The binder covers a stretch of β-strand and its neighbouring helices and loops on the target, a thioredoxin family protein from Microbacteriaceae. This surface mixes hydrophobic side chains, charged groups and accessible backbone. The binder is a nanobody (VHH), numbered sequentially along its chain rather than by an antibody scheme. All structures and binding outcomes here come from computation, not measurement.

Target sequence: MKLLFFASSFCEPCIQTRAVLDQASTLVPALTIAELDAVSHEAEAERAGIRSTPTVIVLDQDDAEVFRAEGVPTLNQVLVALAKAV

Starting binder: QVQLVESGGGSVQAGGSLRLSCAASGNTAGIYEMGWFRQGPGKEREGVASIFTKFGIPYYTDSVKGRFTISQDNAKNTIYLQMNSLKPEDTAMYFCAGSGSKWFRDLDPEVFKYWGRGTQVTVSS

Folding the sequences together gives this model.
């Protein structure tokens, strides 16, 4: 299960999102997270259509997007998305 | 244990090119990020480039962006660093490193626990 977390410097909501994703990774040992600074990863951000940070994207086994949150997601939203990605 | 073996270092004149390789062997299933660090004379070790092996996403430090390209061959557990337009400032010992962390942040040295012995790159003016 793969998750993209687009973040930026000086981003208080990104801190909150990181806490949510930390809980999710504890509950889902198979979860891998790529935390991407949107400025440093401009090409990836453009390909993903990132408009703001934080943005969380969950990918299935074929790298297809099954969930996107702009802003701070809830833990339940992330866990439901991970279940869909199986 | 994981072993990382670098190759491809050498001496070139400024403007030249070199390609580094790093082959991983042993219990490699737990490596999720591989990358290159370098240490020049009298300097601290610094990150150069990394790749999130499961995502195929590269990262480059600003000083090498546009000149260096990191790539992977997962069938061979090998990463490469193509170094073009080399400058004397690129002179350093280049170390391959691997991380077992499932949460990747660009070139965070605290998560890299596997290290190669290094290969020397020397760029003369």
């Amino acid at each position: 299960m793969k998750l993209l977390f687009f973040a930026s410097s000086f981003c208080e909501p990104c801190i909150q999102t990181r806490a949510v994703l930390d809980q999710a990774s504890t509950l889902v040992p198979a979860l891998t997270i790529a935390e991407l600074d949107a400025v440093s990863h401009e090409a990836e951000a453009e390909r993903a259509g990132i408009r703001s940070t934080p943005t969380v994207i969950v990918l299935d086994q074929d790298d297809a997007e099954v969930f996107r949150a702009e802003g701070v997601p809830t833990l339940n939203q992330v866990l439901v998305a991970l279940a869909k990605a199986v | 244990q994981v072993q990382l073996v670098e190759s491809g270092g050498g001496s070139v004149q400024a403007g030249g090119s070199l390609r580094l390789s790093c082959a991983a062997s042993g219990n490699t299933a737990g490596i999720y990020e591989m990358g290159w660090f370098r240490q020049g004379p009298g300097k601290e070790r610094e990150g150069v480039a990394s790749i999130f092996t499961k995502f195929g996403i590269p990262y480059y430090t600003d000083s090498v962006k546009g000149r260096f390209t990191i790539s992977q061959d997962n069938a061979k557990n090998t990463i490469y660093l193509q170094m073009n337009s080399l400058k004397p400032e690129d002179t350093a010992m280049y170390f391959c490193a691997g991380s077992g962390s499932k949460w990747f942040r660009d070139l965070d040295p605290e998560v890299f626990k596997y290290w190669g012995r290094g290969t020397q790159v020397t760029v003369s003016s």

At the start, the binder's CDR3 loop runs along the target strand at Ile33 to Glu35 and reaches the helix carrying Arg18 to Asp22. CDR2 lies over target Lys2 to Leu4, Ala34, Leu36, His41 and Glu44. Each trial mutates the binder and is compared with the parent sequence, meaning the best design up to that point.

Q: Does Ile57 to Leu, in CDR2, disrupt the binder's association with the target?

A: No, predicted association is about the same, and the parent sequence stays. Ile57 rests against target Leu36 and Glu44, whereas leucine only grazes these and Ala34. The two side chains share size and hydrophobicity, which may be why the looser fit is tolerated.

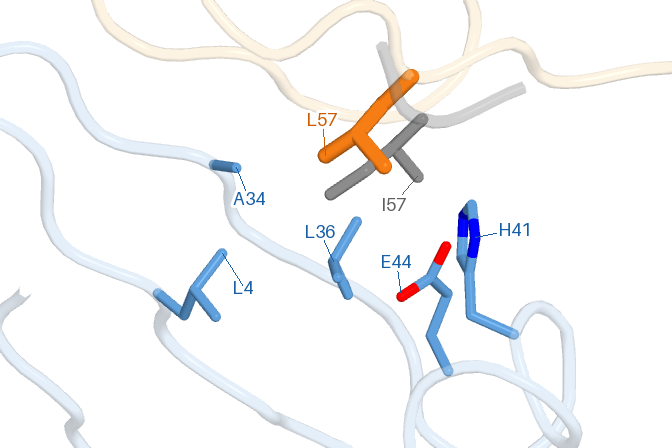
Ile57 to Leu near target Ala34, Leu36 and Glu44, with the old side chain gray, the new one orange and target residues blue. Each close-up shows one of several predicted models, with close polar atoms joined by dashes; the text counts only contacts that most of the models share.

Q: What is the expected binding outcome of Tyr59 to Pro, in CDR2?

A: Binding is likely impaired, and the mutation is dropped. Tyr59 lies against target His41, while proline makes no lasting contact. Binder Ile57 also loses target Glu44, although binder Phe52 gains target Thr32. Proline restricts the backbone and cannot donate a backbone hydrogen bond, so it may disturb the shape of this segment.

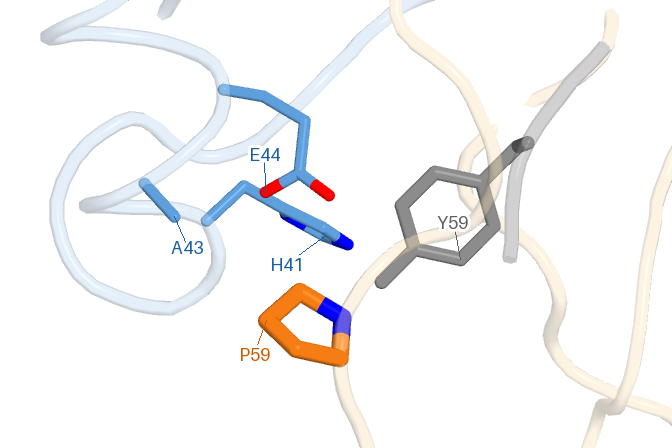
Tyr59 to Pro near target His41 and Glu44, with the old binder laid onto the new pose.

Q: Is complex formation favoured or disfavoured by Trp103 to Glu, in CDR3?

A: Strongly disfavoured in the prediction, so tryptophan stays. Its ring nestles among target Phe5, Arg18, Leu21, Asp22 and Ile33 and hydrogen-bonds to Glu35. With glutamate, no reliable bound arrangement emerges. A negative charge probably suits this site poorly, since it combines hydrophobic walls with the acidic Asp22 and Glu35.

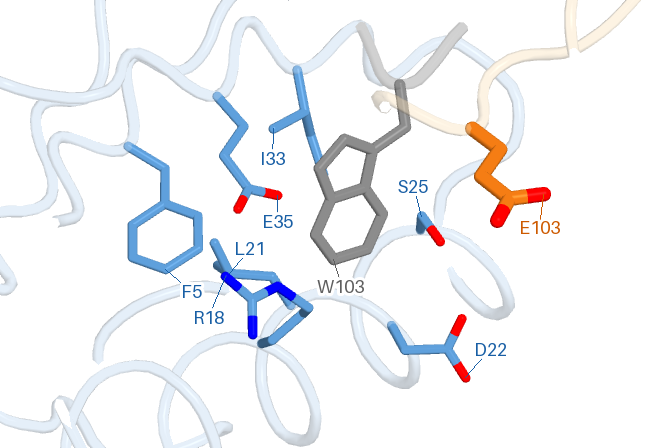
Trp103 to Glu, laid onto the earlier design's pose, among target Phe5, Arg18, Leu21, Asp22, Ile33 and Glu35.

Q: Is binding up, down or flat after Arg105 to Pro, in CDR3?

A: Predicted binding is sharply down, and the mutation is discarded. Arg105 forms a salt bridge with target Glu35 and also lies against target Arg18, despite their like charges. The proline variant cannot be placed on the target with confidence. It removes the charge and constrains the backbone beside the strand pairing, and either effect could be responsible.

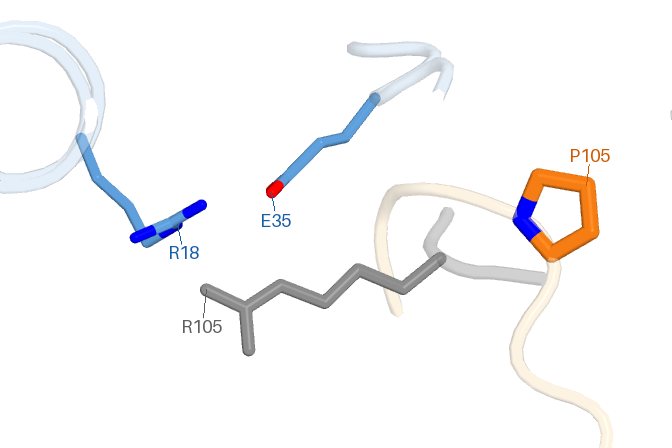
Arg105 to Pro, laid onto the earlier design's pose, beside target Arg18 and Glu35.

Q: Gain, loss or no change from Ile57 to His, in CDR2?

A: A predicted loss, so isoleucine remains. Histidine gives up the contacts with target Leu36 and Glu44 and merely brushes Leu4. A flat, polar ring seems a poorer partner for Leu36 than a branched hydrocarbon.

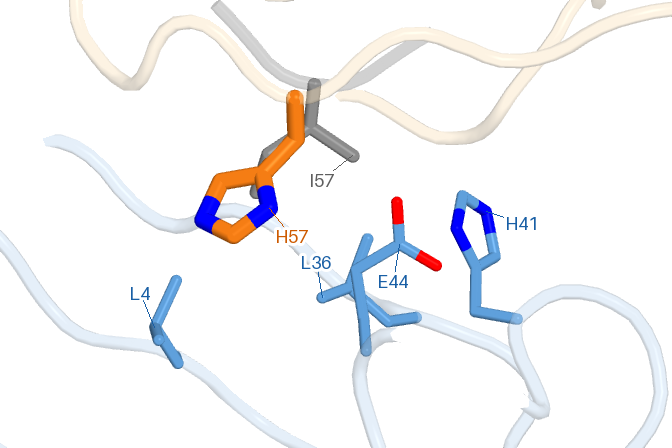
Ile57 to His near target Leu4, Leu36 and Glu44.

Q: Would you expect Phe55 to Gln in CDR2, together with Lys102 to Gln in CDR3, to destabilise the complex?

A: No, stability likely stays about the same, and neither mutation is kept. Phe55 spreads over target Lys2 to Leu4 and Thr32 to Ala34, but Gln55 only skims Leu4 and Ala34. Binder Lys54 also loses its backbone hydrogen bond to target Lys2.

Lys102 touches target Thr32 and hydrogen-bonds to the backbone of Pro29. Gln102 bonds to the backbone of target Ser25, Val28, Pro29 and Leu31, and preserves the backbone pairing with Ile33, which binder Phe104 now also packs against. These gains may offset the lost aromatic packing, but the two mutations cannot be judged separately.

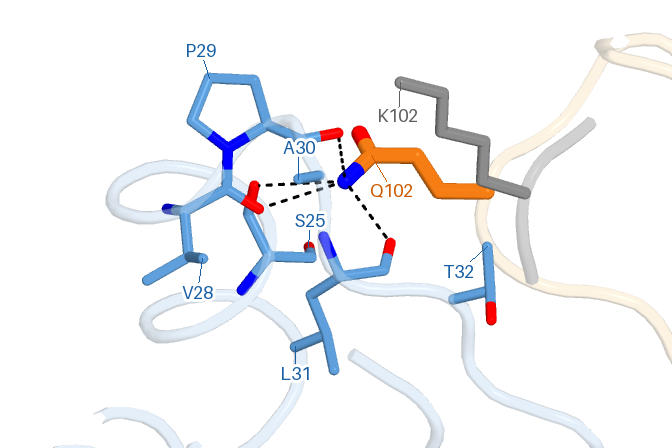
Lys102 to Gln beside target Ser25, Val28, Pro29 and Leu31.

Q: Does Trp103 to Asn, in CDR3, disrupt association with the target?

A: Yes, modelled association is weaker, and the mutation is set aside. Asparagine makes only glancing contact with target Ser25 and Ile33, losing the tryptophan's broad packing and its hydrogen bond to Glu35. Since the neutral amide and the charged glutamate both fall short, the site appears to need a large, mostly nonpolar group.

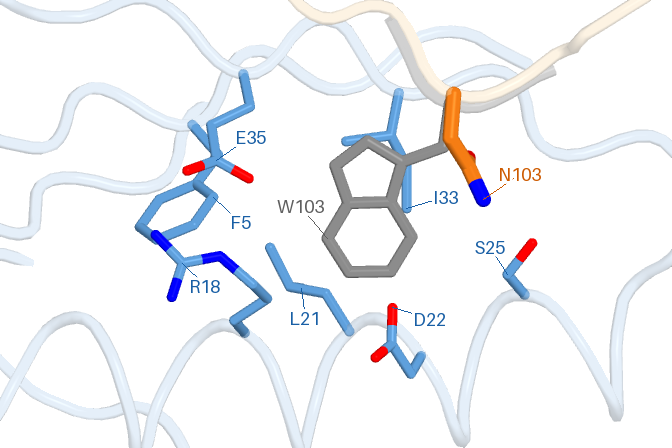
Trp103 to Asn among target Phe5, Leu21, Ser25, Ile33 and Glu35.

Q: How is binding expected to fare with Phe104 to Asn, in CDR3?

A: It is likely much impaired, and the parent sequence stands. Phe104 pairs its backbone with target Ile33 and Glu35 while its ring covers Ala34. The asparagine variant yields no dependable pose. Asparagine could in principle make the same backbone bonds, which suggests that a hydrophobic side chain helps hold this segment in place.

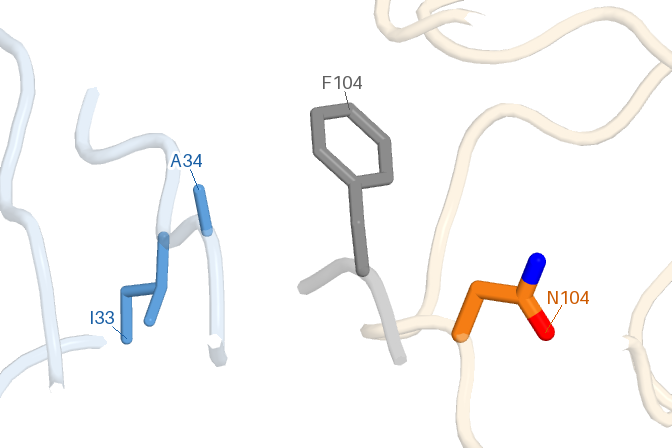
Phe104 to Asn, laid onto the earlier design's pose, beside target Ile33 and Ala34.

Q: Is complex formation favoured or disfavoured by Ile57 to Asn, in CDR2?

A: Disfavoured, according to the prediction, so it is not adopted. Asparagine still meets target Leu36 but loses Glu44, and binder Phe55 slips off target Ile33. Taken with leucine and histidine, this suggests that a nonpolar side chain matters more here than simply reaching Leu36.

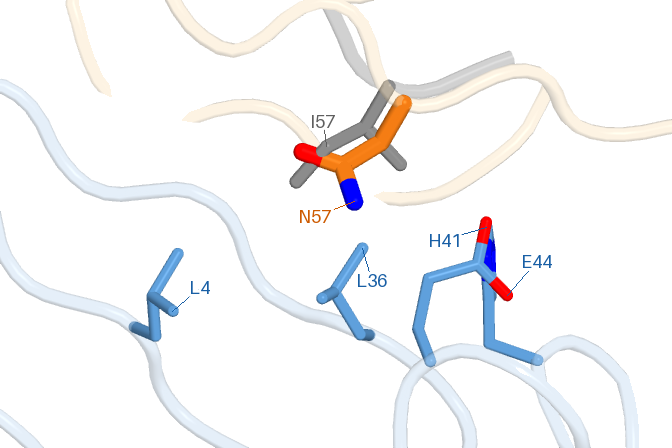
Ile57 to Asn near target Leu36 and Glu44.

Q: Up, down or flat: binding after Lys102 to Tyr, in CDR3?

A: Down in the model, and lysine is retained. Tyrosine hydrogen-bonds to target Asp22 and Ser25 and leans on Ser25 and Ile33. However, it loses the bond to the Pro29 backbone, the contact with Thr32 and the backbone pairing with Ile33. Lysine and glutamine both maintain the Pro29 and Ile33 bonds, which may be worth more than the new side-chain contacts.

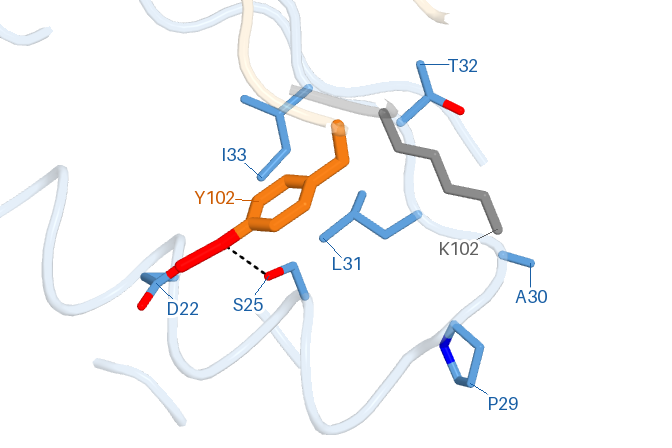
Lys102 to Tyr near target Asp22, Ser25, Pro29 and Ile33.

Q: Does Tyr59 to Leu, in CDR2, bring a gain, a loss or no change?

A: A predicted gain, and this variant becomes the parent sequence. Leucine has only slight contact with target His41, where tyrosine packs against it. Elsewhere, binder Ile57 loses target Glu44, binder Trp103 loses target Phe5, and binder Asp106 loses its hydrogen bond to His41. The contacts do not explain the improvement.

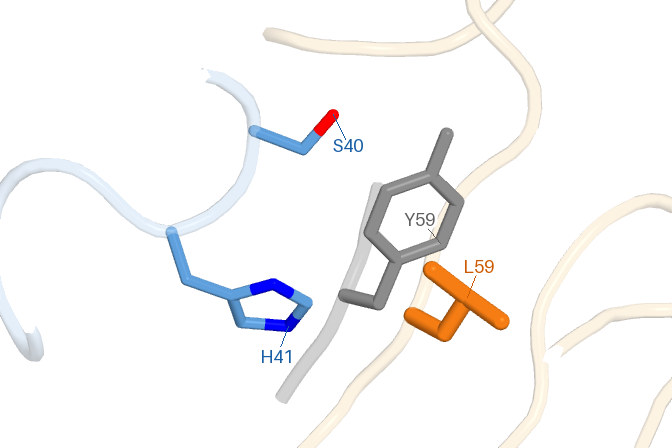
Tyr59 to Leu beside target Ser40 and His41.

Q: Would you expect Phe52 to Tyr, in CDR2, to destabilise the complex?

A: Yes, the complex is likely destabilised, so phenylalanine stays. In this parent sequence, Phe52 sits on target Thr32, Ile33 and Ala34, while tyrosine contacts Ala34 and Leu36. Binder Ile57 regains target Glu44, but binder Phe104 loses target Leu36 and binder Arg105 loses its packing on target Arg18. The added hydroxyl may be awkward to accommodate against this largely nonpolar patch.

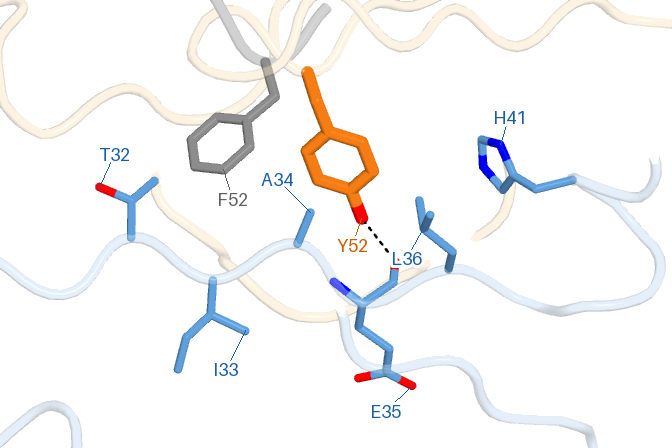
Phe52 to Tyr over target Thr32, Ile33, Ala34 and Leu36.

Q: Do Phe104 to Leu and Pro109 to Glu, both in CDR3, disrupt association?

A: No, association is predicted to improve, and both mutations are carried forward. Leu104 keeps the backbone pairing with target Ile33 and Glu35, and its side chain meets Thr32 instead of Ala34 and Leu36. Position 109 has no persistent target contact before or after.

In CDR2, binder Phe52, Ile57 and Leu59 gain target Leu36, Glu44 and Ser40, respectively. Binder Lys102 loses target Thr32, and binder Arg105 comes off target Arg18. A smaller hydrophobic residue may let CDR2 settle closer, or replacing proline may relax CDR3, but the credit belongs to the pair.

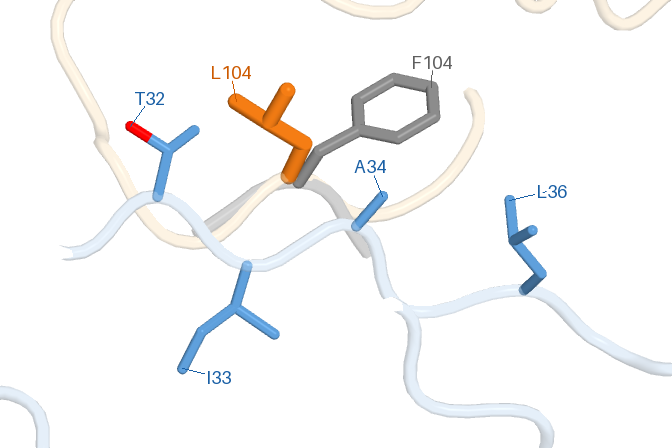
Phe104 to Leu along target Thr32, Ile33, Ala34 and Leu36.

Q: What binding outcome is expected from Lys54 to Asp, in CDR2?

A: One likely comparable to the parent sequence, which is kept. Both residues make the same backbone hydrogen bond to target Lys2. That bond does not require a particular side chain, which may explain why reversing the charge matters so little.

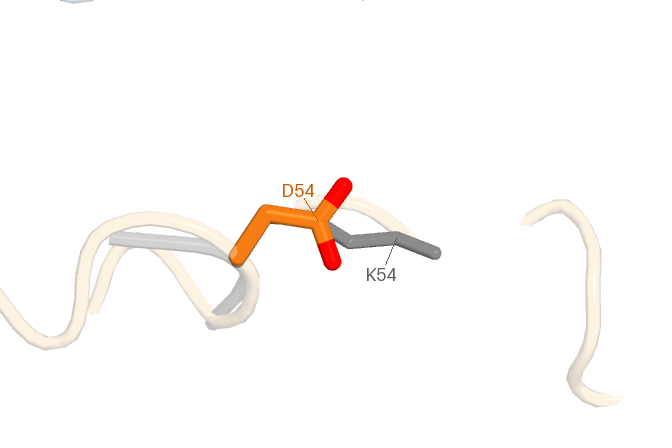
Lys54 to Asp, with no target residue close enough to be drawn.

Q: Does Phe55 to Met, in CDR2, favour or disfavour complex formation?

A: It is predicted to disfavour it, and is not retained. Methionine keeps target Lys2, Thr32 and Ala34 but misses Leu4. Binder Leu59 also loses target Ser40, binder Trp103 loses target Phe5, and binder Asp106 loses its hydrogen bond to target His41. The ring may seat the binder better than a flexible chain does. Glutamine was tolerated here earlier, but only in combination with Gln102.

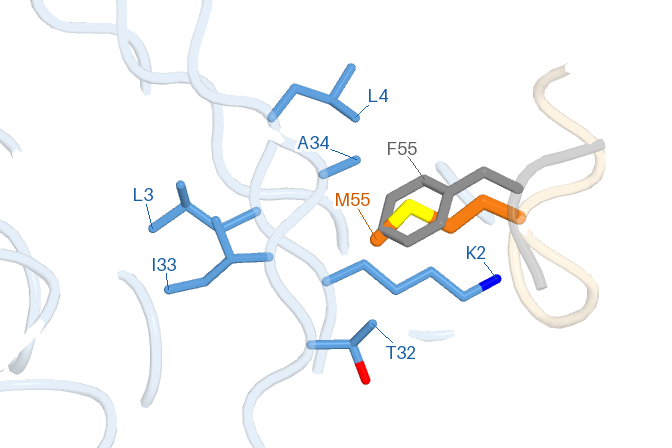
Phe55 to Met over target Lys2, Leu4, Thr32 and Ala34.

Q: Is binding up, down or flat after Leu59 to Tyr, in CDR2?

A: Computed binding is up, making this the new parent sequence. Both side chains lie against target Ser40 and His41, so the contacts alone do not explain the result. The mutation undoes an earlier gain, but now with Leu104 and Glu109 present. The preferred residue at 59 may therefore depend on the rest of the binder.

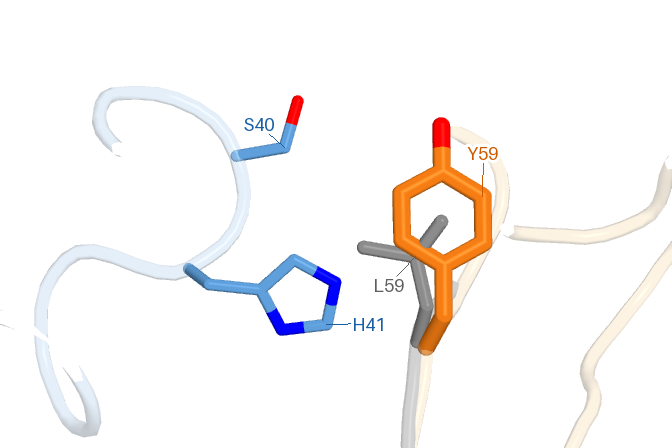
Leu59 to Tyr against target Ser40 and His41.

Q: Gain, loss or no change from Asp108 to Glu, in CDR3?

A: Essentially no predicted change, so aspartate stays. Neither residue holds a contact with the target, and the mutation lengthens the side chain slightly while preserving its charge.

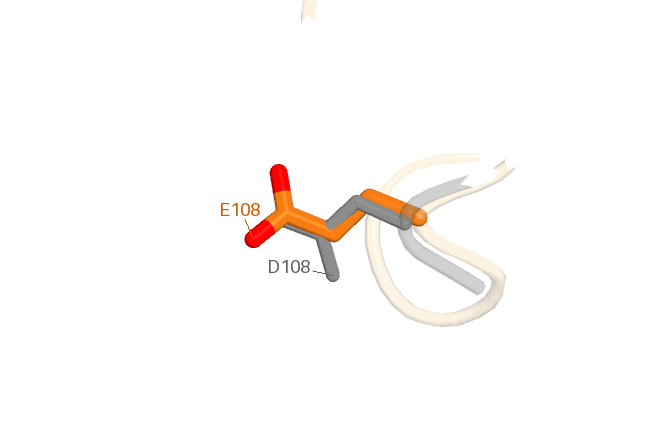
Asp108 to Glu, with no target residue near enough to be drawn.

Q: Which design is best overall?

A: The one carrying Phe104 to Leu and Pro109 to Glu, with position 59 back at its original tyrosine. It is predicted to bind far better than the starting design, and its interface is modelled with confidence.

Final binder: QVQLVESGGGSVQAGGSLRLSCAASGNTAGIYEMGWFRQGPGKEREGVASIFTKFGIPYYTDSVKGRFTISQDNAKNTIYLQMNSLKPEDTAMYFCAGSGSKWLRDLDEEVFKYWGRGTQVTVSS

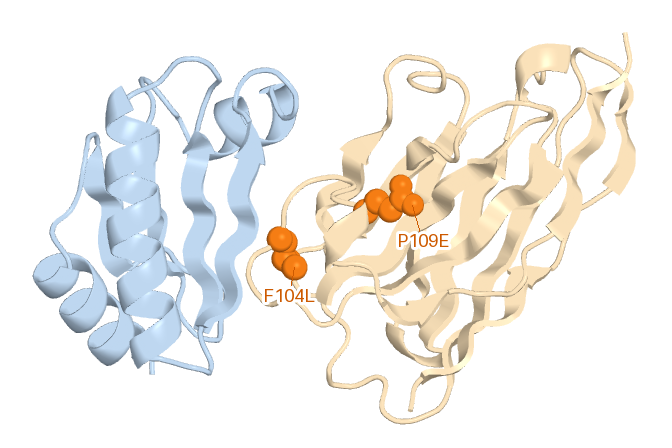
The final complex, with the target pale blue, the binder pale orange and the side chains that differ from the start as orange spheres.

Q: What does this target want from a binder?

A: The predictions favour a CDR3 that pairs its backbone with target Ile33 and Glu35 through binder positions 102 and 104. Position 102 suits a slender polar side chain that reaches the target's Pro29 backbone. Position 103 wants tryptophan, filling the site around target Phe5, Leu21 and Ile33. Position 104 wants a hydrophobic residue, with leucine plus Glu109 the best combination tried. Binder Arg105 supplies the salt bridge to target Glu35.

In CDR2, the predictions favour phenylalanine at 52 and 55 over the target's strands, and isoleucine or leucine at 57 beside target Leu36. Tyrosine at 59, against target Ser40 and His41, does best once Leu104 and Glu109 are present. Positions 54 and 108 tolerate the substitutions tried.

The changes predicted to harm binding, and so best avoided, are small polar or acidic residues at 103, asparagine at 104, proline at 59 or 105, polar residues at 57, tyrosine at 52 or 102, and methionine at 55.